The binder covers a largely loop-built surface of a lipocalin-like domain-containing protein from Bacteroidota, where exposed aromatic side chains lie beside polar strand residues.

Target sequence: MKKNTSYWFYCVALLATMLGTSCSKDEESTPEGPTVALSKDDVSGKSGQQVESVVTVTAPGNLKSLTVSKQVNLQNDNTFGTNGTQTVQLSGTEQKTFTYNFTYTQAADEVDKLVGFTFKAVDANGKTAEKVLTVNTAASGAQILATYRWNLKSKLHTTPNPDAETITDCEKDDSFVYNENGTMAVNYGTQACTFDGFNVYKGWTLSADEQVFTQTYESAFDPSKVTVETYKVLSLTKDRLVMEITLDLSVFGPPYTSNETFVYTFDASPK

Starting minibinder, 81 residues: KVPIYQLISNYPLIIDLFDKFKENPEAYIEYDEETGKYGVILVDNDKKEAYLLDIFSDKEEAEEFAEAVNKALKNYLEKRK

Co-folded model of the target and the binder:
Amino acid sequence: MKKNTSYWFYCVALLATMLGTSCSKDEESTPEGPTVALSKDDVSGKSGQQVESVVTVTAPGNLKSLTVSKQVNLQNDNTFGTNGTQTVQLSGTEQKTFTYNFTYTQAADEVDKLVGFTFKAVDANGKTAEKVLTVNTAASGAQILATYRWNLKSKLHTTPNPDAETITDCEKDDSFVYNENGTMAVNYGTQACTFDGFNVYKGWTLSADEQVFTQTYESAFDPSKVTVETYKVLSLTKDRLVMEITLDLSVFGPPYTSNETFVYTFDASPK
Amino acid sequence: KVPIYQLISNYPLIIDLFDKFKENPEAYIEYDEETGKYGVILVDNDKKEAYLLDIFSDKEEAEEFAEAVNKALKNYLEKRK
């Protein structure tokens, strides 16, 4: 079946003309869609800290809406805003640019979860753009302390007697629980010391910078006598607590002074 | 057992006992023939109150602990005067 060569040349030229006409129509029908940019795409912090990102929207077709939705581990959080969405109040009509200072306070139940905020812009022509802010939440020191049981492992006498282990057999199964409400409990295990229970533990604190830990107890012999033990936090992780205390041991005479330092080490276990 | 560090670990309570006895506390060793163990007992010398501080299987450990208590007691009473 042979095709006419003249017909072939005219058909190719005609098809090229029709394609050229179609392409020119598409380029002028509507403005470009919106864009969304974030000053920070990924932020990290501890629970209770505020994180921020500046949302910059351009909309040649005029901005109609900007919404924020929240995801936790890639699942929508329908408790955020109204039915999972917060509508950002715009400053007027016919906006071609808009800036929004987004802030978020990281929650304790979001520790080690992937938290995302989706910013969706819609223009007056129905065109859309999206951008996601990722938020990574670490546990605070107080949250770490309140999550675990702290098992006493070591009491090193460091000054002036470097690295002398002083933990006794009756202390080796001692463990501590620090509750979120500031209360605490001590478990002396199966080998209790003679004086166990005579420190009536009342509470604990951790400083905002997480460097100073306190615990407070009353004497069972005299409840009006309150002792606050103040520790320097050397290390606090999900696995281990290391903290230092300075004691006045001058009552025991030489070689003991008013500035004797001890480093206590605890291992974490489930409550 | 390391007797001095046992005492150091509980020193706030030892000080509270020194205060409670007021005038003339003393630590001494009491042997329990039924258990074969040595108790270190803090006593008011008016013999109205007594507290068991610790128990030891080894006599020399009990003696070291009692000596440390009495040394601390002496130093404490001197500072209060």

One hydrophobic patch on the target comprises F195, F198 and F221, and another includes L249, V251, F252 and Y256. The binder meets them with three helices, a loop and its third strand. All structures and binding effects described here come from computation rather than measurement.

## Candidate 1: L7Y

L7, in the binder's first helix, rests against target F252. The L7Y variant should bind far less tightly than the starting design, which is retained. The variant cannot be placed reliably on the target, so it is only a guess that the larger, more polar tyrosine fits poorly beside F252.

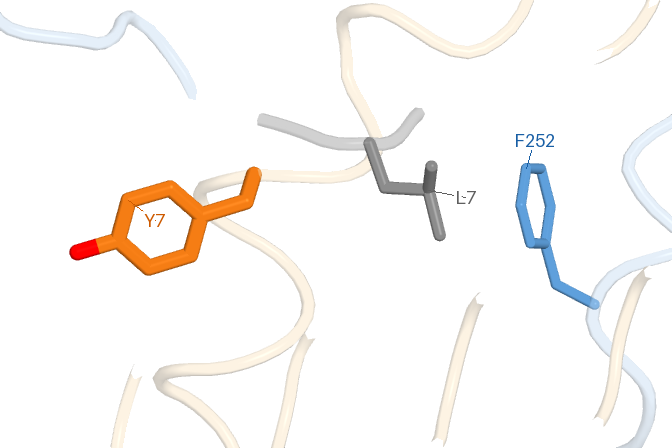
L7Y laid onto the earlier design's pose beside F252, with the old side chain gray, the new one orange and target residues blue. Dashes in these pictures mark polar contacts in a single prediction; the text goes by what most predictions agree on, which may be fewer bonds.

## Candidate 2: S9T

S9, in the loop after the binder's first helix, hydrogen-bonds to target K155. The predicted effect of S9T on binding is negative, so serine stays. Threonine keeps the hydroxyl and adds a methyl group, but without a dependable model of this complex the loss goes unexplained.

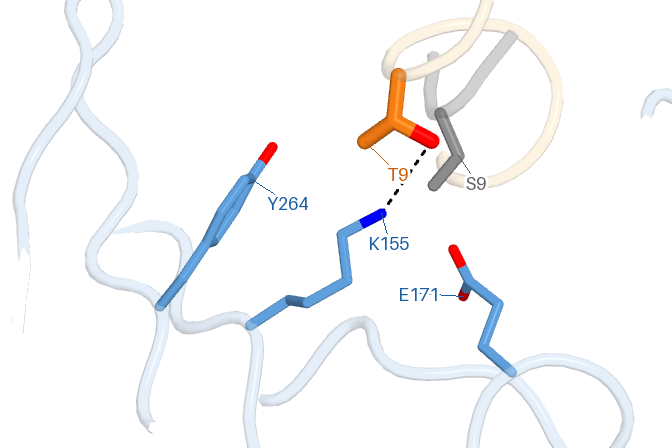
S9T with target K155, E171 and Y264.

## Candidate 3: V2K

V2, in the binder's N-terminal loop, has no lasting contact with the target. Predicted binding after V2K is better than that of the starting design, making this the best design so far. Lysine finds no steady partner either, and binder K79 loses its hydrogen bond to target S250. The contacts do not explain the gain.

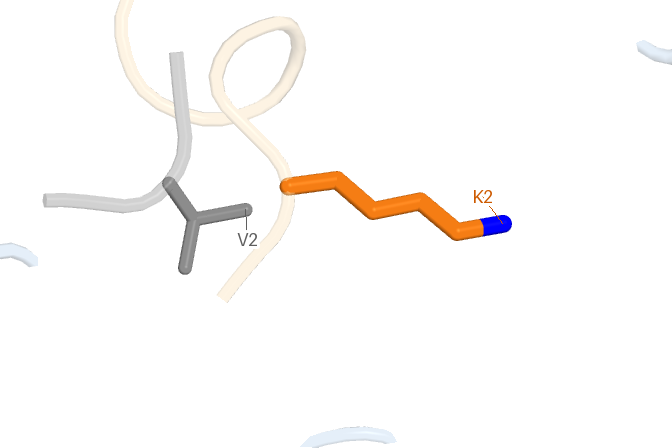
V2K, with no target residue near enough to show.

## Candidate 4: P12N

P12, in the binder's second helix, only grazes target Y217. In the model, P12N seems favorable to binding, and it is carried forward. Asparagine lies against Y217 and hydrogen-bonds to both it and target N199, although binder Y5 loses its bond to target H157. The amide probably helps by pairing with polar strand residues, which proline's side chain cannot do.

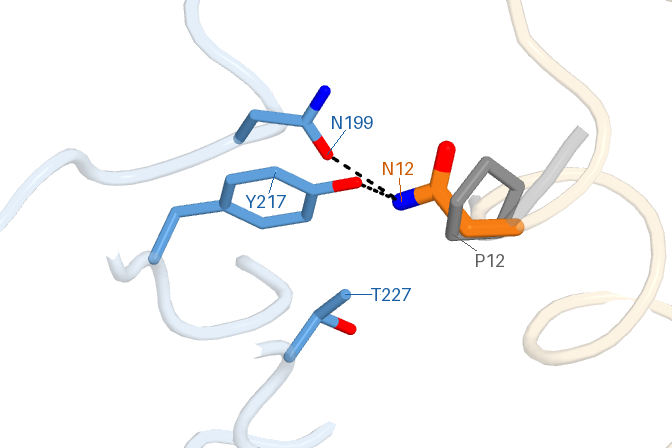
P12N with target N199, Y217 and T227.

## Candidate 5: Y11V

Y11, in the binder's second helix, contacts target L247, L249 and F252. Built from the best design so far, the Y11V variant is predicted to be the stronger binder and is kept. Valine retains L249 and F252 but gives up L247, and binder I15 leaves target V251. A compact nonpolar side chain may settle more easily against this hydrophobic loop.

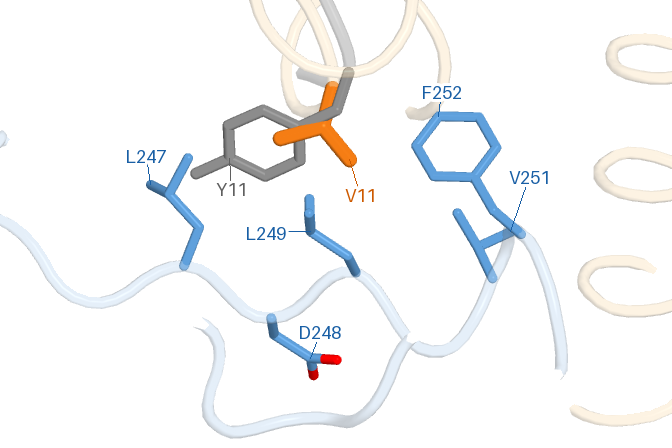
Y11V with target L247, L249, V251 and F252.

## Candidate 6: I4L

I4, in the binder's first helix, leans on target Y256. The I4L variant should bind much less tightly than the best design so far and is dropped. Leucine still reaches Y256, but binder K71 loses its bond to the target's P254 backbone, and binder Y76 replaces N75 in packing against target V251. Moving the side-chain branch may shift how the binder sits.

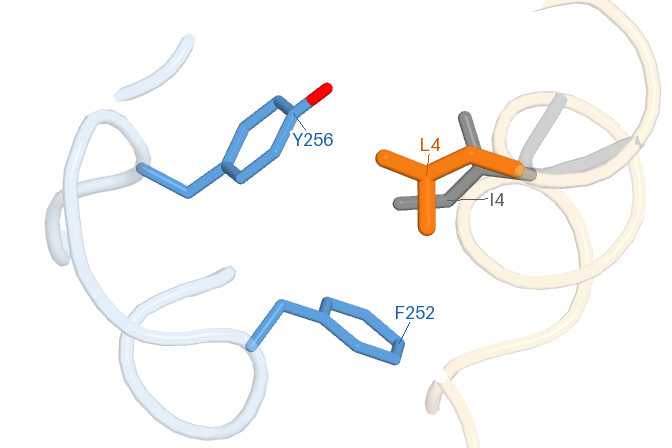
I4L with target F252 and Y256.

## Candidate 7: Y51I

Y51, on the binder's third strand, lies against target F221. The computed effect of Y51I on binding is neutral, and tyrosine stays. Isoleucine makes the same contact, suggesting that a hydrophobic side chain can serve here without a ring or hydroxyl.

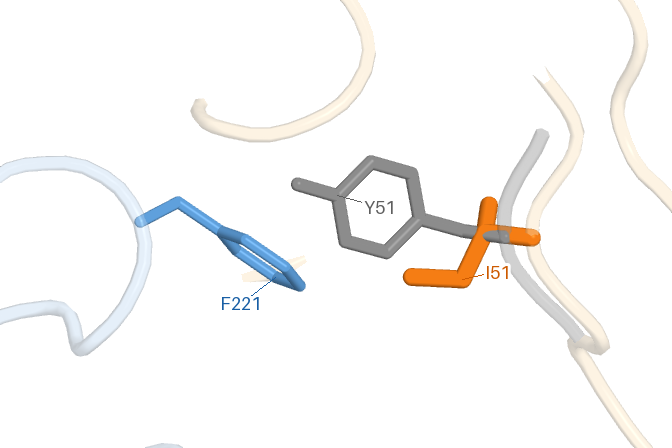
Y51I with target F221.

## Candidate 8: L13I

L13, in the binder's second helix, touches target F198, N199 and F221. Expected binding after L13I is on par with that of the best design so far, which remains unchanged. Isoleucine trades F221 for F195. Among other shifts, binder Q6 gains a hydrogen bond to target T194 while binder S9 loses one to target E171, so gains and losses may cancel.

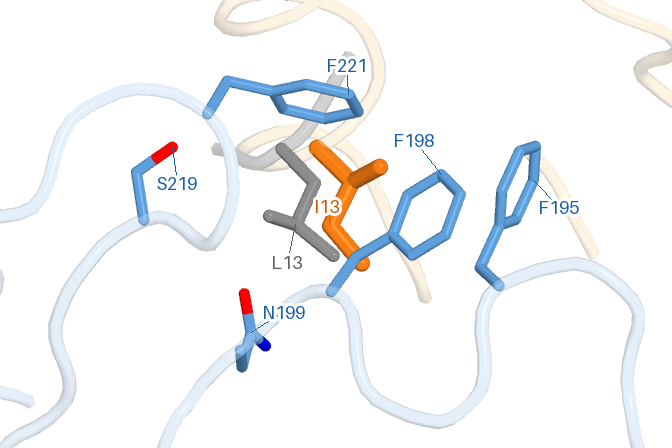
L13I with target F195, F198, N199 and F221.

## Candidate 9: S9T

In the best design so far, now carrying V2K, P12N and Y11V, S9 hydrogen-bonds to target K155 and E171. Here S9T seems inconsequential for predicted binding and is not adopted. Threonine keeps the K155 bond and nestles against target L247, F262 and Y264. That packing may be offset by losing the E171 bond and binder N12's bond to target Y217. The contrast with candidate 2 suggests that the surrounding sequence matters.

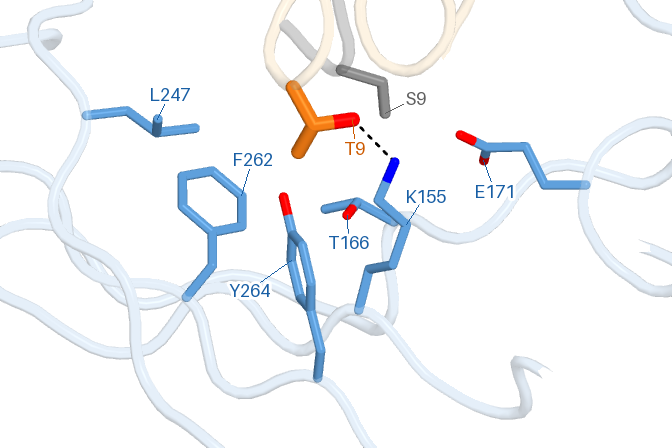
S9T with target K155, E171, L247, F262 and Y264.

## Candidate 10: I8E

I8, in the binder's first helix, sits among target L249, F252, Y256 and F262. Compared with the best design so far, the I8E variant is predicted to be much the weaker binder and is discarded. Glutamate keeps only L249 and F262. Burying a charge in this hydrophobic pocket is probably costly, as is losing two aromatic partners.

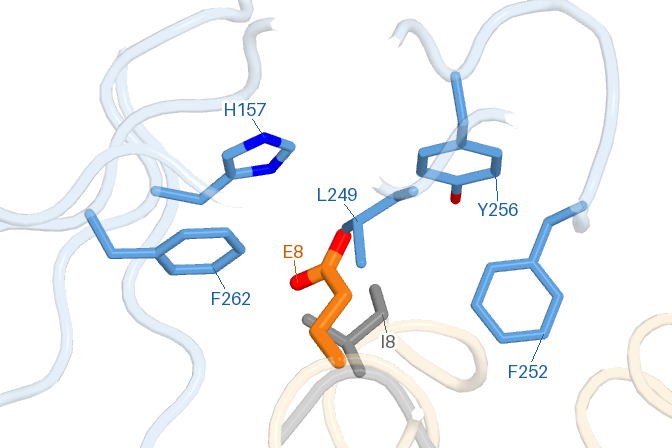
I8E with target L249, F252, Y256 and F262.

## Candidate 11: L7M, L17F and L52Y

Three binder leucines change: L7 touches target F252, second-helix L17 touches target F221, and third-strand L52 just brushes target T194. The variant with L7M, L17F and L52Y should bind far less tightly than the best design so far, so none is kept.

M7 still meets F252, F17 reaches F195, F198 and F221, and Y52 has no stable partner. Binder D16 and K71 lose hydrogen bonds to the target, and binder L53 leaves F195. Added bulk may disturb the fit, but no single substitution can be blamed.

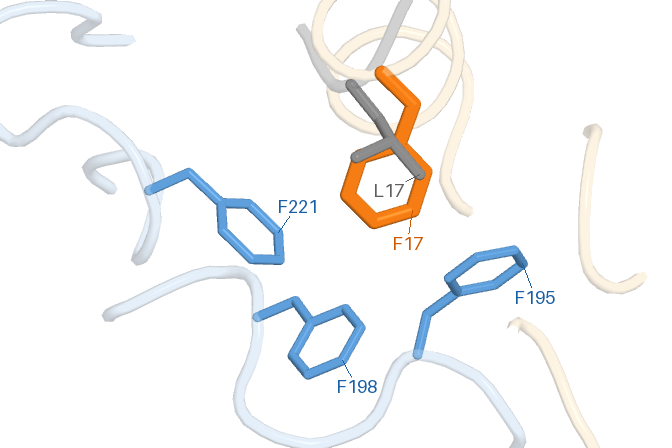
L17F with target F195, F198 and F221.

## Candidate 12: N75Y

N75, in the binder's third helix, rests on target V251 and hydrogen-bonds to its backbone. The predicted effect of N75Y is strongly negative, so asparagine stays. Tyrosine lies against target G253 and P254 instead, while binder K71 loses its P254 backbone bond and binder A72 leaves V251. The ring probably cannot reproduce the small amide's close fit to this loop.

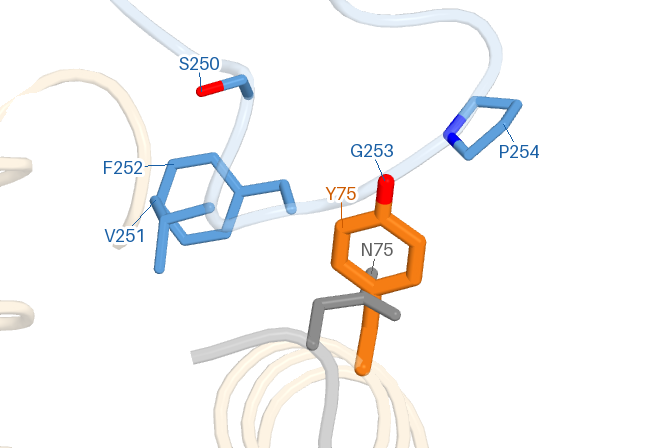
N75Y with the target segment from S250 to P254.

## Candidate 13: S9T, K20Y and Y51L

Binder S9 bonds to target K155 and E171, second-helix K20 skims target F221, and Y51 rests on that same ring. Predicted binding after S9T, K20Y and Y51L is better than that of the best design so far, and all three are carried forward.

T9 makes the same contacts as in candidate 9, Y20 lies against F221, and L51 reaches both F198 and F221. Binder L17 also gains F198. Fuller coverage of this aromatic patch may outweigh the hydrogen bonds lost at binder positions 9, 12 and 16, though the individual contributions cannot be separated.

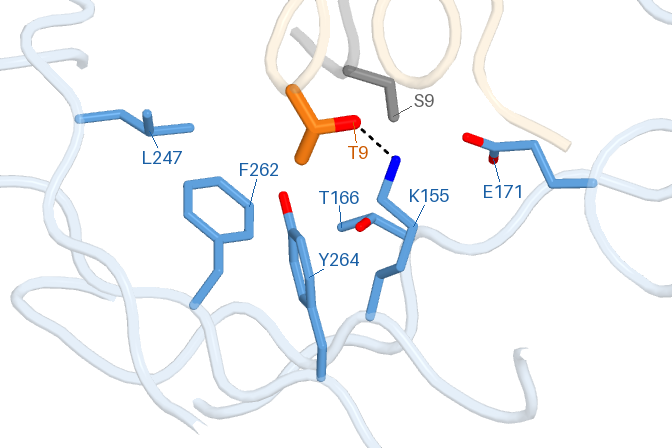
S9T with target K155, T166, E171, L247, F262 and Y264.

## Candidate 14: T9Q, A68I and R80Q

Binder T9 bonds to target K155 and contacts L247, F262 and Y264. In the binder's third helix, A68 hardly reaches target F252 and R80 has no regular target partner. Together, T9Q, A68I and R80Q seem unfavorable to modelled binding and are set aside.

Q9 still touches K155 but bonds to target T166 instead, leaving its three hydrophobic partners. I68 meets F252, and Q80 remains unengaged. Lost packing at position 9 or crowding at 68 could be responsible, but neither is tested alone.

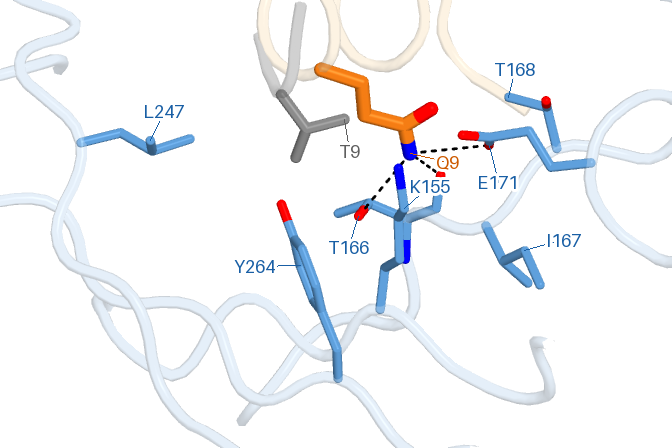
T9Q with target K155, T166, L247 and Y264.

## The resulting design

Candidate 13 is the best overall, carrying V2K, S9T, Y11V, P12N, K20Y and Y51L. It is predicted to bind far better than the starting design, and its interface is modelled with confidence.

Final sequence: KKPIYQLITNVNLIIDLFDYFKENPEAYIEYDEETGKYGVILVDNDKKEALLLDIFSDKEEAEEFAEAVNKALKNYLEKRK

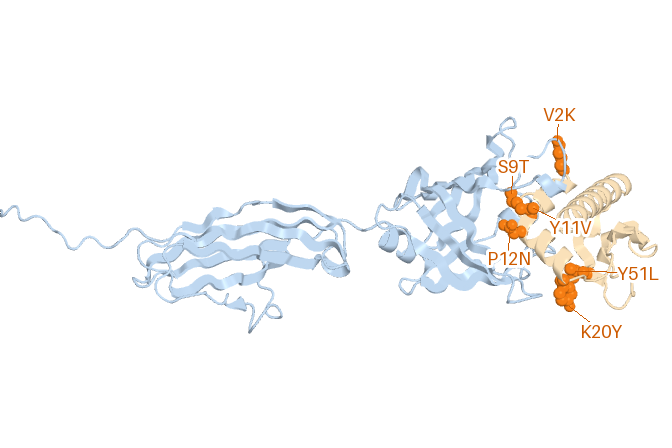
The final complex, with the target pale blue, the binder pale orange and the side chains changed from the start as orange spheres.

## What this target wants

Around target F252 and Y256, the predictions favor aliphatic binder residues of particular shapes: isoleucine at 4 and 8, leucine at 7 and valine at 11. The patch of target F195, F198 and F221 is covered by binder L13, I14, L17, Y20, L51 and L53, and appears more tolerant of hydrophobic swaps, at least at 13 and 51.

Among polar binder residues, the predictions favor asparagine over proline at 12, and asparagine at 75 to bond with the target's V251 backbone. Serine or, depending on context, threonine at 9 supplies a hydrogen bond to target K155.

They disfavor a negative charge at 8, tyrosine at 7 or 75, leucine at 4, and the combinations in candidates 11 and 14. Three of the large predicted losses coincide with a broken bond to the target's P254 backbone, yet the final design also lacks it, so the overall fit against that loop probably matters more than this one bond.